# Tuning an antibody Fv against a thioredoxin family protein

Target, a thioredoxin family protein from Actinomycetes: MDIELLYFDGCPNWQIARDQIAEALAATGNAGTPIVLRAIDTQDEAEREAFPGSPTIRIDRVDAFGPTTGVGLTCRVYHTANGPAGAPTVPDLVEALRQAELRRH

Starting Fv: VH: EVQLQQSGPELVKPGASVKISCKASGYTFTDSIINWVKQSHGKNLEWIGLIFPRYNDIRYNQKFKGKATLTVDKSSRTAYMELLSLTSEDSAVYYCARQRYGQLYSDVWGAGTTVTVSS VL: DIQMTQTTSSLSASLGDRVTISCRASQDIFELLHWYQQKPDGTVNLLIFYASNLHSGVPSRFSGSGSGTDYSLTISNLEQEDIATYFCQQAYQMPQTFGGGTKLEIK

Predicted starting complex, target first:
């Protein structure tokens, strides 16, 4: 299972997302799985990655909360059970990890 | 109840420095960003920067680099902004504002601190 | 930097009126737009976040709408306590930027 956290440094919620991913990994029996941090620093990088904003979480190279619109060096809004937010929740990440486990069969 | 209590008004001379405090209560201090905002002439709002205490992360509007310095004291749950080399253009009301954990908006604002720079 | 424009700097209306305040961004901000109310005493309150979401405790006569570059705040059934200056703010890119404000007065 490959975990990538893509971020734009100008949107500091990526640090919250990193902690939440670690918590979700522990909750699904995947503690110690590396989280690969990938900074997106330029518009060209954002376009090449189809980066919809910070933070973006990819599990096995798939955006865990896609599909999205927009590409850029920007902040990203997540639609959670508690309304819109600048990062996903731990329960959302647990579900995303479980869906990725199912796909690996 | 979430509150941000700012220090009182400051009357200072050109070339001096001033340090404004913003004491937080009613929430876990390290979980939320503190933004600082300048209001000039009772109208124009400008974002100065932010500090995220949990991660010791400090970001500045490029316009205010060298003018403002943001710090926190986690034990007293207090954020500080120091303004350096004051001129009349620094006369303004300065706000601190809490940005909720995982959010992109400021939901609680301090009452503001008036800084008056006079010769 | 993303420029936020509120072309109407002041507005007079009567109690009970419906008022709409406009805000335009210099580029698409994907609904990362907030509305703040500044009372005459300087108190600042969040009204609307992410373009259309009403903040807890804000009266339902306030609403937000818009997308892309064009956003608006609507106050229905204007009340005396609505005398304030209203600012839009984008949080899509740093530095965060504010509109110039729209001062609302009751005539």
């Amino acid at each position: 299972m490959d975990i990538e956290l893509l971020y734009f440094d100008g949107c500091p919620n990526w640090q919250i997302a990193r902690d939440q991913i670690a918590e979700a990994l522990a909750a699904t029996g995947n503690a110690g799985t590396p989280i690969v941090l990938r900074a997106i620093d330029t518009q060209d990088e954002a376009e090449r990655e189809a980066f919809p904003g910070s933070p973006t979480i990819r599990i096995d190279r798939v955006d865990a909360f896609g599909p999205t619109t927009g590409v850029g060096l920007t902040c990203r809004v997540y639609h959670t059970a508690n309304g819109p937010a600048g990062a996903p929740t731990v329960p959302d990440l647990v579900e995303a990890l479980r869906q990725a486990e199912l796909r690996r069969h | 109840e979430v509150q941000l209590q700012q220090s009182g008004p400051e009357l200072v001379k050109p070339g001096a420095s001033v340090k404004i405090s913003c004491k937080a209560s009613g929430y876990t201090f390290t979980d939320s960003i503190i933004n600082w905002v300048k209001q000039s002439h009772g109208k124009n709002l400008e974002w100065i920067g932010l500090i995220f205490p949990r991660y010791n992360d400090i970001r500045y509007n490029q316009k205010f680099k060298g003018k403002a310095t943001l710090t926190v004291d986690k034990s007293s749950r207090t954020a500080y902004m120091e303004l350096l080399s004051l001129t009349s253009e620094d006369s303004a009301v300065y706000y601190c504002a809490r940005q909720r954990y995982g959010q992109l908006y400021s939901d609680v604002w301090g009452a503001g601190t008036t800084v008056t720079v006079s010769s | 930097d993303i420029q936020m424009t509120q072309t109407t700097s002041s507005l007079s209306a009567s109690l009970g009126d419906r008022v709409t305040i406009s805000c335009r961004a210099s580029q698409d901000i994907f609904e990362l737009l907030h509305w703040y109310q500044q009372k005459p005493d300087g108190t600042v309150n969040l009204l609307i976040f992410y373009a259309s979401n009403l903040h807890s405790g804000v009266p339902s006569r306030f609403s937000g709408s818009g997308s892309g570059t064009d956003y608006s705040l609507t106050i229905s059934n204007l009340e005396q306590e609505d005398i304030a200056t209203y600012f839009c703010q984008q949080a899509y890119q740093m530095p965060q930027t504010f509109g110039g404000g729209t001062k609302l007065e009751i005539k």

Binder residues are marked HC (heavy chain) or LC (light chain), and numbering runs sequentially along each chain instead of following an antibody scheme. All structures and binding changes here are computed, not measured.

The site combines a helical stretch of the target (Pro12, Asn13, Gln15, Ile16, Asp19) with loops at Phe8 to Gly10, Leu73 to His79 and Pro84 to Ala87. In the starting model, CDR-H2 covers the helix and target Asp9, CDR-H3 reaches from the helix to target Gly86, and the light chain lies along the later loops. Each round is compared with the parent, the best design so far.

## The light-chain surface and the heavy-chain loops

Round 1 puts isoleucine in place of LC Leu32, tyrosine in place of LC Asn53 and proline in place of LC Gln96. The leucine rests against target Cys75 and Val77, the asparagine meets target Pro84, and the glutamine has no stable contact. In summary, the predicted direction for binding is upward, and this variant becomes the parent.

LC Ile32 keeps only target Val77, LC Tyr53 lies on target Pro84, and LC Pro96 finds no regular partner. Elsewhere, HC Leu50 reaches target Pro12, and HC Arg54 loses its salt bridge to target Asp19. Aromatic rings often stack well on proline, so the tyrosine may help, but the three effects cannot be separated.

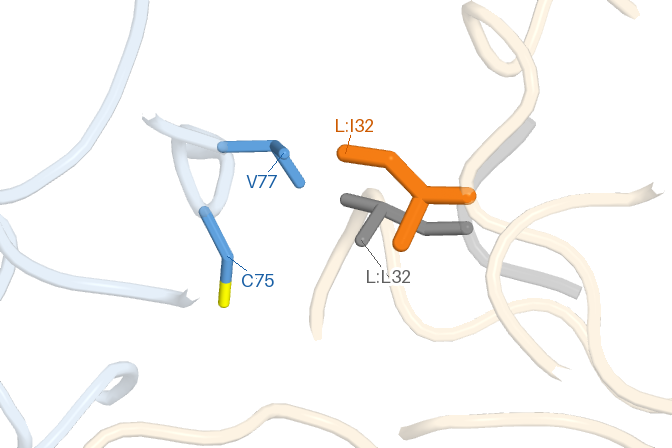
Isoleucine in place of LC Leu32 beside target Cys75 and Val77, with the old side chain gray, the new one orange and target residues blue. Throughout, dashed lines are the polar contacts of just the one model drawn; the text goes by what most predictions agree on, which may be fewer bonds.

Round 2 puts glutamate in place of HC Gly102, whose backbone hydrogen-bonds to that of target Gly86. In the presence of the glutamate, predicted binding appears diminished, and the parent stays. That bond survives, but neighboring HC Gln103 loses its backbone bond to target Asn13. Adding a charged side chain may strain a loop that relies on glycine's small size and flexibility.

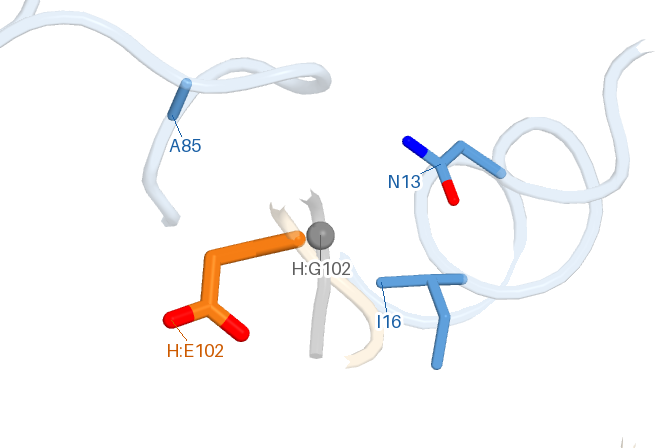
Glutamate in place of HC Gly102, with target Asn13, Ile16 and Ala85.

Round 3 puts arginine in place of HC Leu50, histidine in place of HC Tyr55 and aspartate in place of HC Arg59. In the parent, the leucine touches target Pro12, and HC Arg59 forms a salt bridge with target Asp9. The tyrosine lies over target Gln15 and Ile16, hydrogen-bonding to Asp19 and the Gln15 backbone. The predicted binding change for this set is a large decrease, so it is dropped.

HC Asp59 now sets a negative charge beside target Asp9, and HC His55 reaches only target Gln15. HC Arg50 gains a bond to the backbone of target Gly10. Charge repulsion and reduced coverage of the helix are both plausible costs.

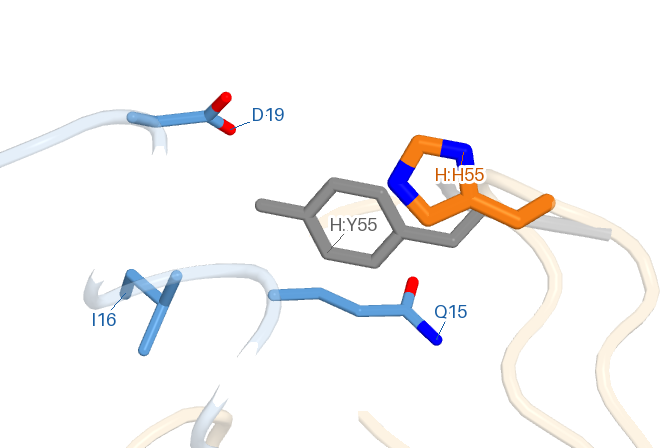
Histidine in place of HC Tyr55, with target Gln15, Ile16 and Asp19.

## CDR-L2 and CDR-H2

Round 4 puts lysine in place of LC Tyr50, whose ring sits against target Val77 and Pro84. Looking at this substitution, the predicted binding verdict is strongly unfavorable, and the parent is kept. The model yields no reliable arrangement from which to read new contacts. A flexible, charged chain is probably a poor match for these nonpolar partners.

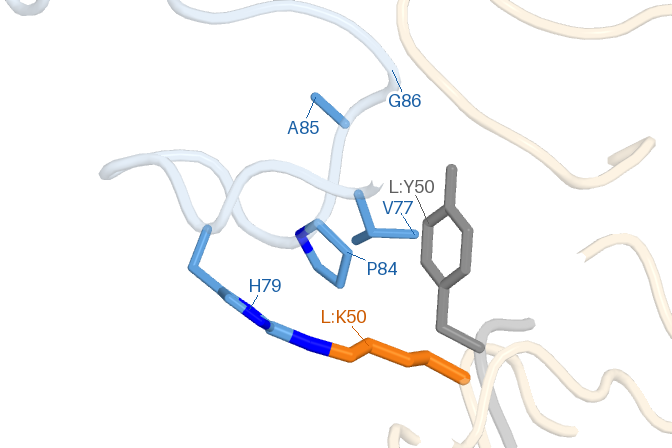
Lysine in place of LC Tyr50, with target Val77, His79 and Pro84 to Gly86.

Round 5 puts asparagine in place of LC Tyr50, again opposite target Val77 and Pro84. The variant is computed to be highly detrimental to binding and is set aside. Its placement is also uncertain, though a short polar amide would presumably cover little of the surface that the ring buries.

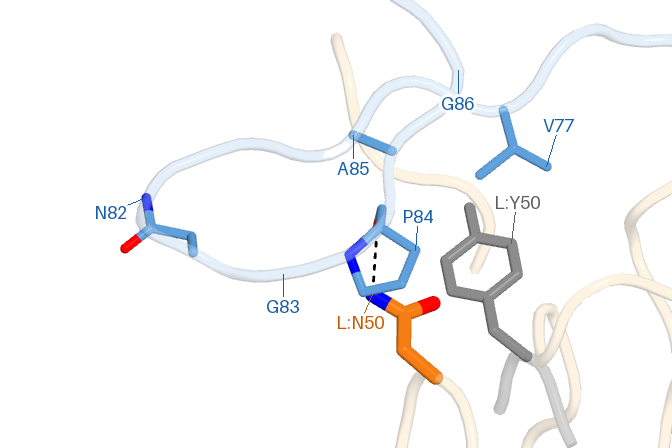
Asparagine in place of LC Tyr50, with target Val77 and Asn82 to Gly86.

Round 6 puts threonine in place of HC Asp57, which hydrogen-bonds to target Gln15. In short, predicted binding moves upward, and the threonine joins the parent. The bond to target Gln15 persists, while HC Arg59 loses some close contact with target Asp9. The contacts do not explain the gain. Removing a negative charge may suit a site that already carries Asp9 and Asp19.

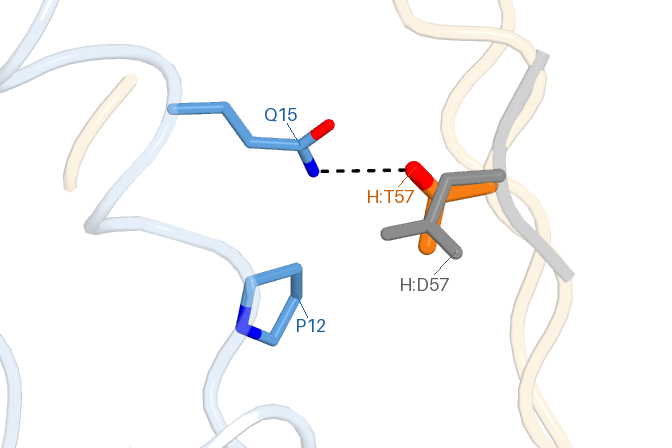
Threonine in place of HC Asp57, with target Pro12 and Gln15.

Round 7 puts tryptophan in place of LC Tyr50, the residue covering target Val77 and Pro84. With tryptophan present, modelled binding appears greatly diminished, and the parent stands. The larger ring keeps both partners and adds target His79, but HC Gln103 loses target Ala85 and LC Phe30 loses target Thr69. Its bulk may unsettle the surrounding fit, suggesting that an aromatic ring alone is not enough.

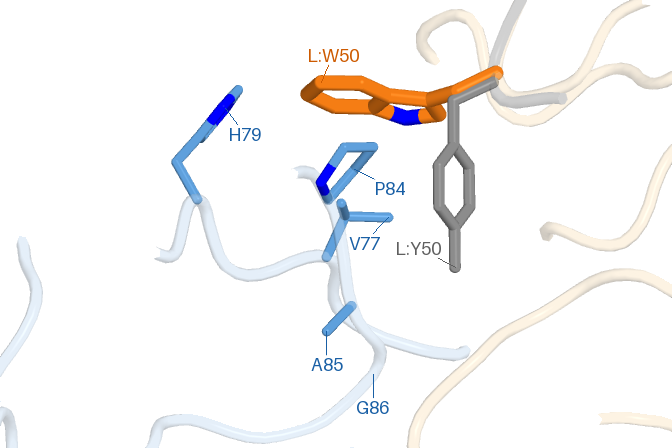
Tryptophan in place of LC Tyr50, with target Val77, His79 and Pro84 to Gly86.

Round 8 puts methionine in place of LC Tyr50, over the same two target residues. The computed change in binding is a large decrease, so tyrosine stays. Methionine still touches target Val77 and Pro84, yet HC Gln103 loses its bond to the Pro84 backbone, and LC Phe30 leaves target Thr69 and Gly70. Taken together, the four replacements suggest that this spot needs tyrosine's particular size and flat shape, and perhaps its hydroxyl.

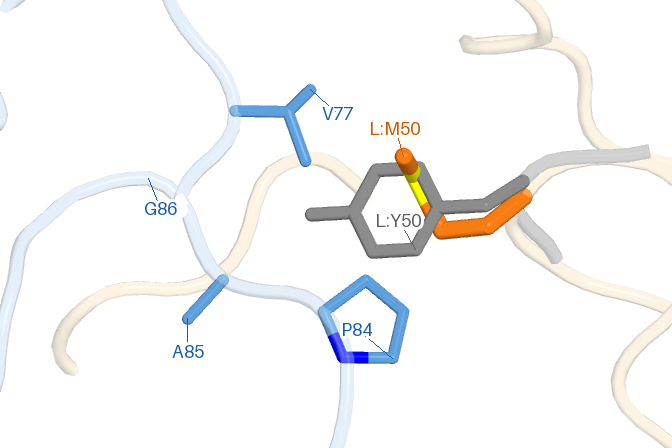
Methionine in place of LC Tyr50, with target Val77 and Pro84 to Gly86.

Round 9 puts glutamate in place of HC Tyr55, leucine in place of LC Ile32 and glycine in place of LC Tyr50. On the target, the first of these parent residues contacts Gln15, Ile16 and Asp19, the second Val77, and the third Val77 and Pro84. For this combination, the predicted binding verdict is strongly unfavorable, and nothing carries forward. The modelled complex is too uncertain to assign contacts. Losing both rings probably hurts, and the glutamate could also repel target Asp19.

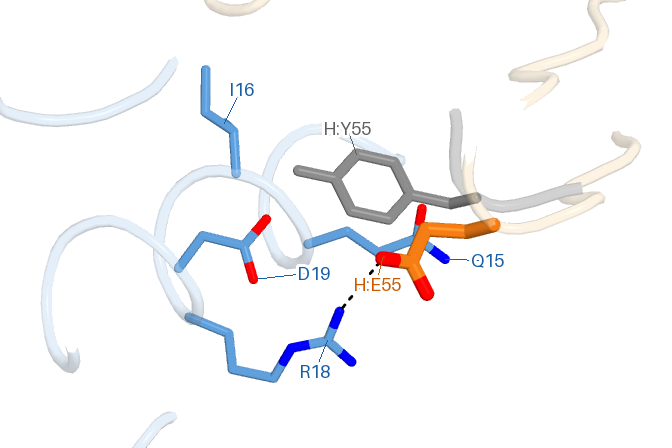
Glutamate in place of HC Tyr55, with target Gln15, Ile16, Arg18 and Asp19.

## The rim of the interface

Round 10 puts asparagine in place of LC Phe30, which leans on target Thr69 and Gly70. The model judges the variant beneficial to binding, and it becomes the parent. LC Asn30 makes no lasting contact, and HC Leu50 slips off target Pro12, so the contacts leave the gain unexplained. A small polar residue may simply suit this edge better than a large hydrophobic one.

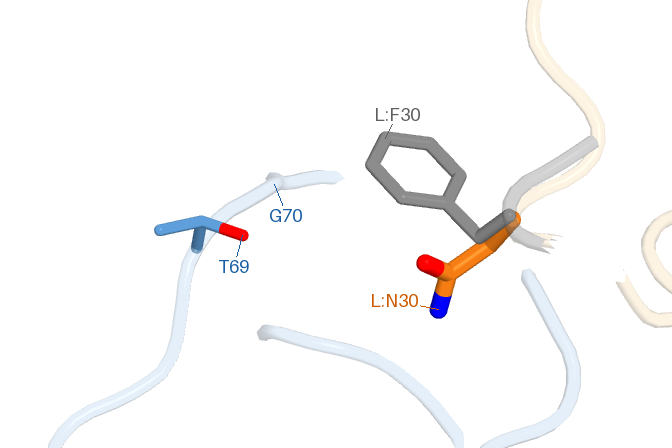
Asparagine in place of LC Phe30, with target Thr69 and Gly70.

Round 11 puts lysine in place of HC Arg54, which only grazes target Asp19 in this parent. Overall, predicted binding shows no clear movement, and arginine is retained. Lysine is just as marginal against target Asp19, while HC Leu50 regains target Pro12. Either positive side chain seems adequate for so loose a pairing.

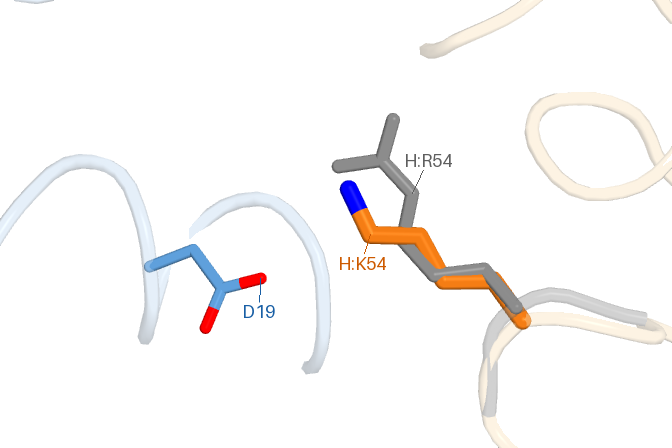
Lysine in place of HC Arg54, with target Asp19.

Round 12 puts glutamine in place of LC His55, which has no consistent partner on the target. In the presence of the glutamine, computed binding appears essentially unaffected, and the parent is unchanged. HC Leu50 again picks up target Pro12. The glutamine itself stays clear of the target, which probably explains why the swap matters little.

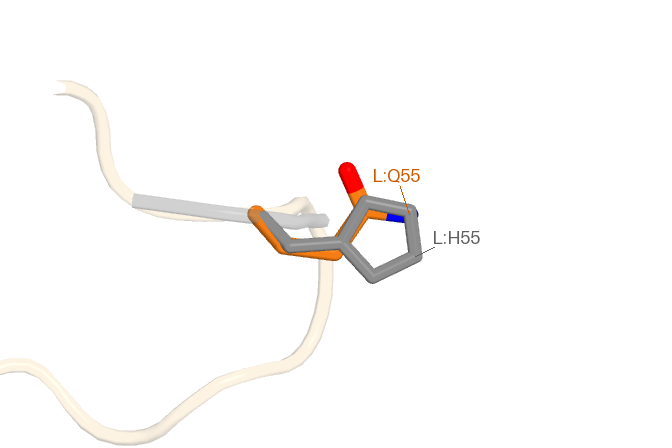
Glutamine in place of LC His55, with no target residue near enough to draw.

## The target helix and the loop facing CDR-L3

Round 13 puts threonine in place of HC Tyr55, tryptophan in place of HC Tyr101 and glycine in place of LC Tyr92. The first tyrosine spans target Gln15, Ile16 and Asp19, and the second touches Ile16. The third rests on target Thr74 and pairs backbones with Cys75. The expected change in binding is a large decrease, and the set is discarded.

HC Thr55 holds only target Gln15, while HC Trp101 touches target Ile16 and Gln20. LC Gly92 trades the tyrosine's contacts for a backbone bond to target Thr74. Removing rings from two separate patches probably outweighs any added reach, though no one substitution can be blamed.

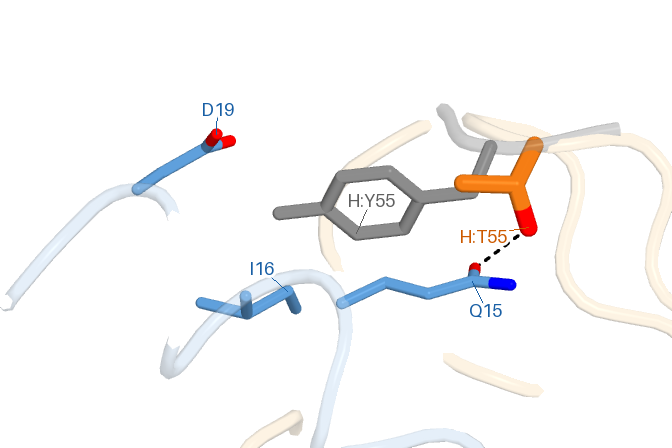
Threonine in place of HC Tyr55, with target Gln15, Ile16 and Asp19.

Round 14 puts proline in place of HC Ile33, threonine in place of LC Ala91 and methionine in place of LC Gln93. The isoleucine contacts target Pro12, the alanine brushes target Cys75, and the glutamine skims target Leu73 and Thr74. Looking at the three together, the predicted binding verdict is favorable, and all enter the parent.

LC Met93 settles against target Thr74, while LC Thr91 remains at the fringe of target Cys75. HC Pro33 has no firm contact, and HC Phe52 takes over target Pro12. Better nonpolar packing could be responsible, but the credit belongs to the group.

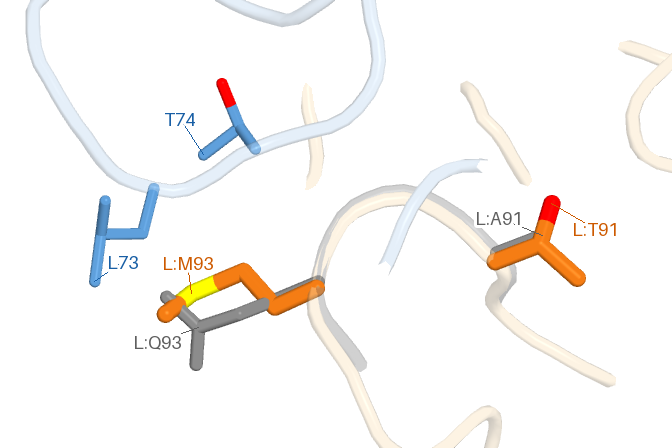
Methionine in place of LC Gln93 and threonine in place of LC Ala91, with target Leu73 and Thr74.

Round 15 puts glutamine in place of HC Tyr55, which covers target Gln15, Ile16 and Asp19 and bonds to Asp19 and the Gln15 backbone. The variant is predicted to be detrimental to binding, so the parent stays. Glutamine makes only glancing contact with target Trp14 and Gln15, although HC Phe52 now reaches Gln15. This lone substitution suggests that the helix benefits from a broad ring and a hydrogen-bonding group together.

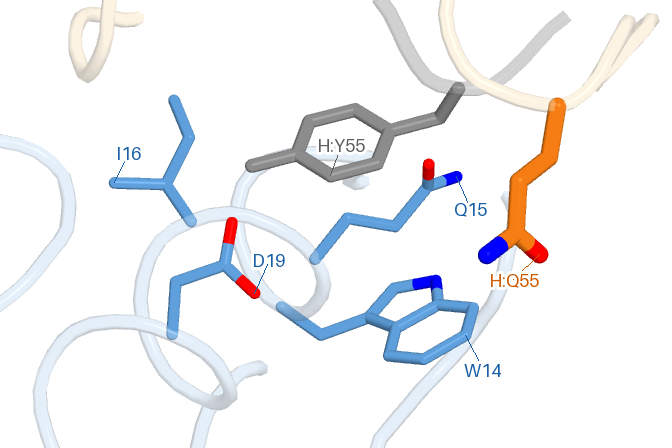
Glutamine in place of HC Tyr55, with target Trp14, Gln15, Ile16 and Asp19.

## The whole interface

The best design comes from round 14 and is predicted to bind far better than the start. It carries HC Pro33 and Thr57, with LC Asn30, Ile32, Tyr53, Thr91, Met93 and Pro96.

Final Fv: VH: EVQLQQSGPELVKPGASVKISCKASGYTFTDSPINWVKQSHGKNLEWIGLIFPRYNTIRYNQKFKGKATLTVDKSSRTAYMELLSLTSEDSAVYYCARQRYGQLYSDVWGAGTTVTVSS VL: DIQMTQTTSSLSASLGDRVTISCRASQDINEILHWYQQKPDGTVNLLIFYASYLHSGVPSRFSGSGSGTDYSLTISNLEQEDIATYFCQQTYMMPPTFGGGTKLEIK

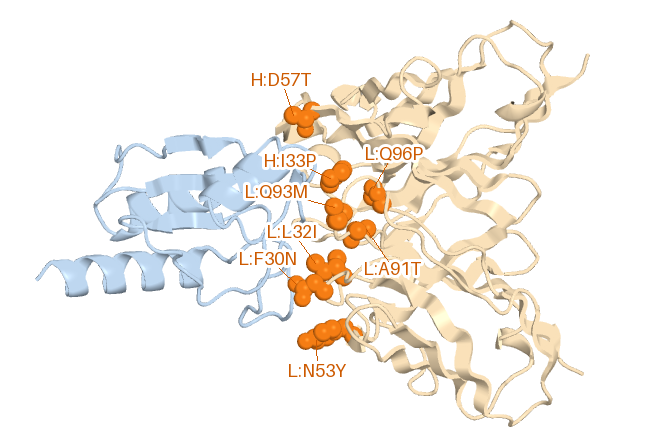
The final complex, with the target pale blue, the binder pale orange and side chains that differ from the start as orange spheres.

The predictions favor a tyrosine on each side of the site: LC Tyr50 on target Val77 and Pro84, and HC Tyr55 across target Gln15, Ile16 and Asp19. In CDR-H3, they prefer glycine to glutamate at HC 102, where the backbone pairs with target Gly86. HC Arg59 on target Asp9 and LC Tyr92 on target Thr74 and Cys75 also look worth keeping, though both are changed only in combinations.

Around this core, the predictions favor neutral polar side chains at HC 57 and LC 30. With less certainty, they support a ring at LC 53 and a nonpolar chain at LC 93. They argue against acidic residues facing target Asp9 or Asp19, smaller replacements for HC Tyr55, and every tested alternative to LC Tyr50, even one that touches more of the target.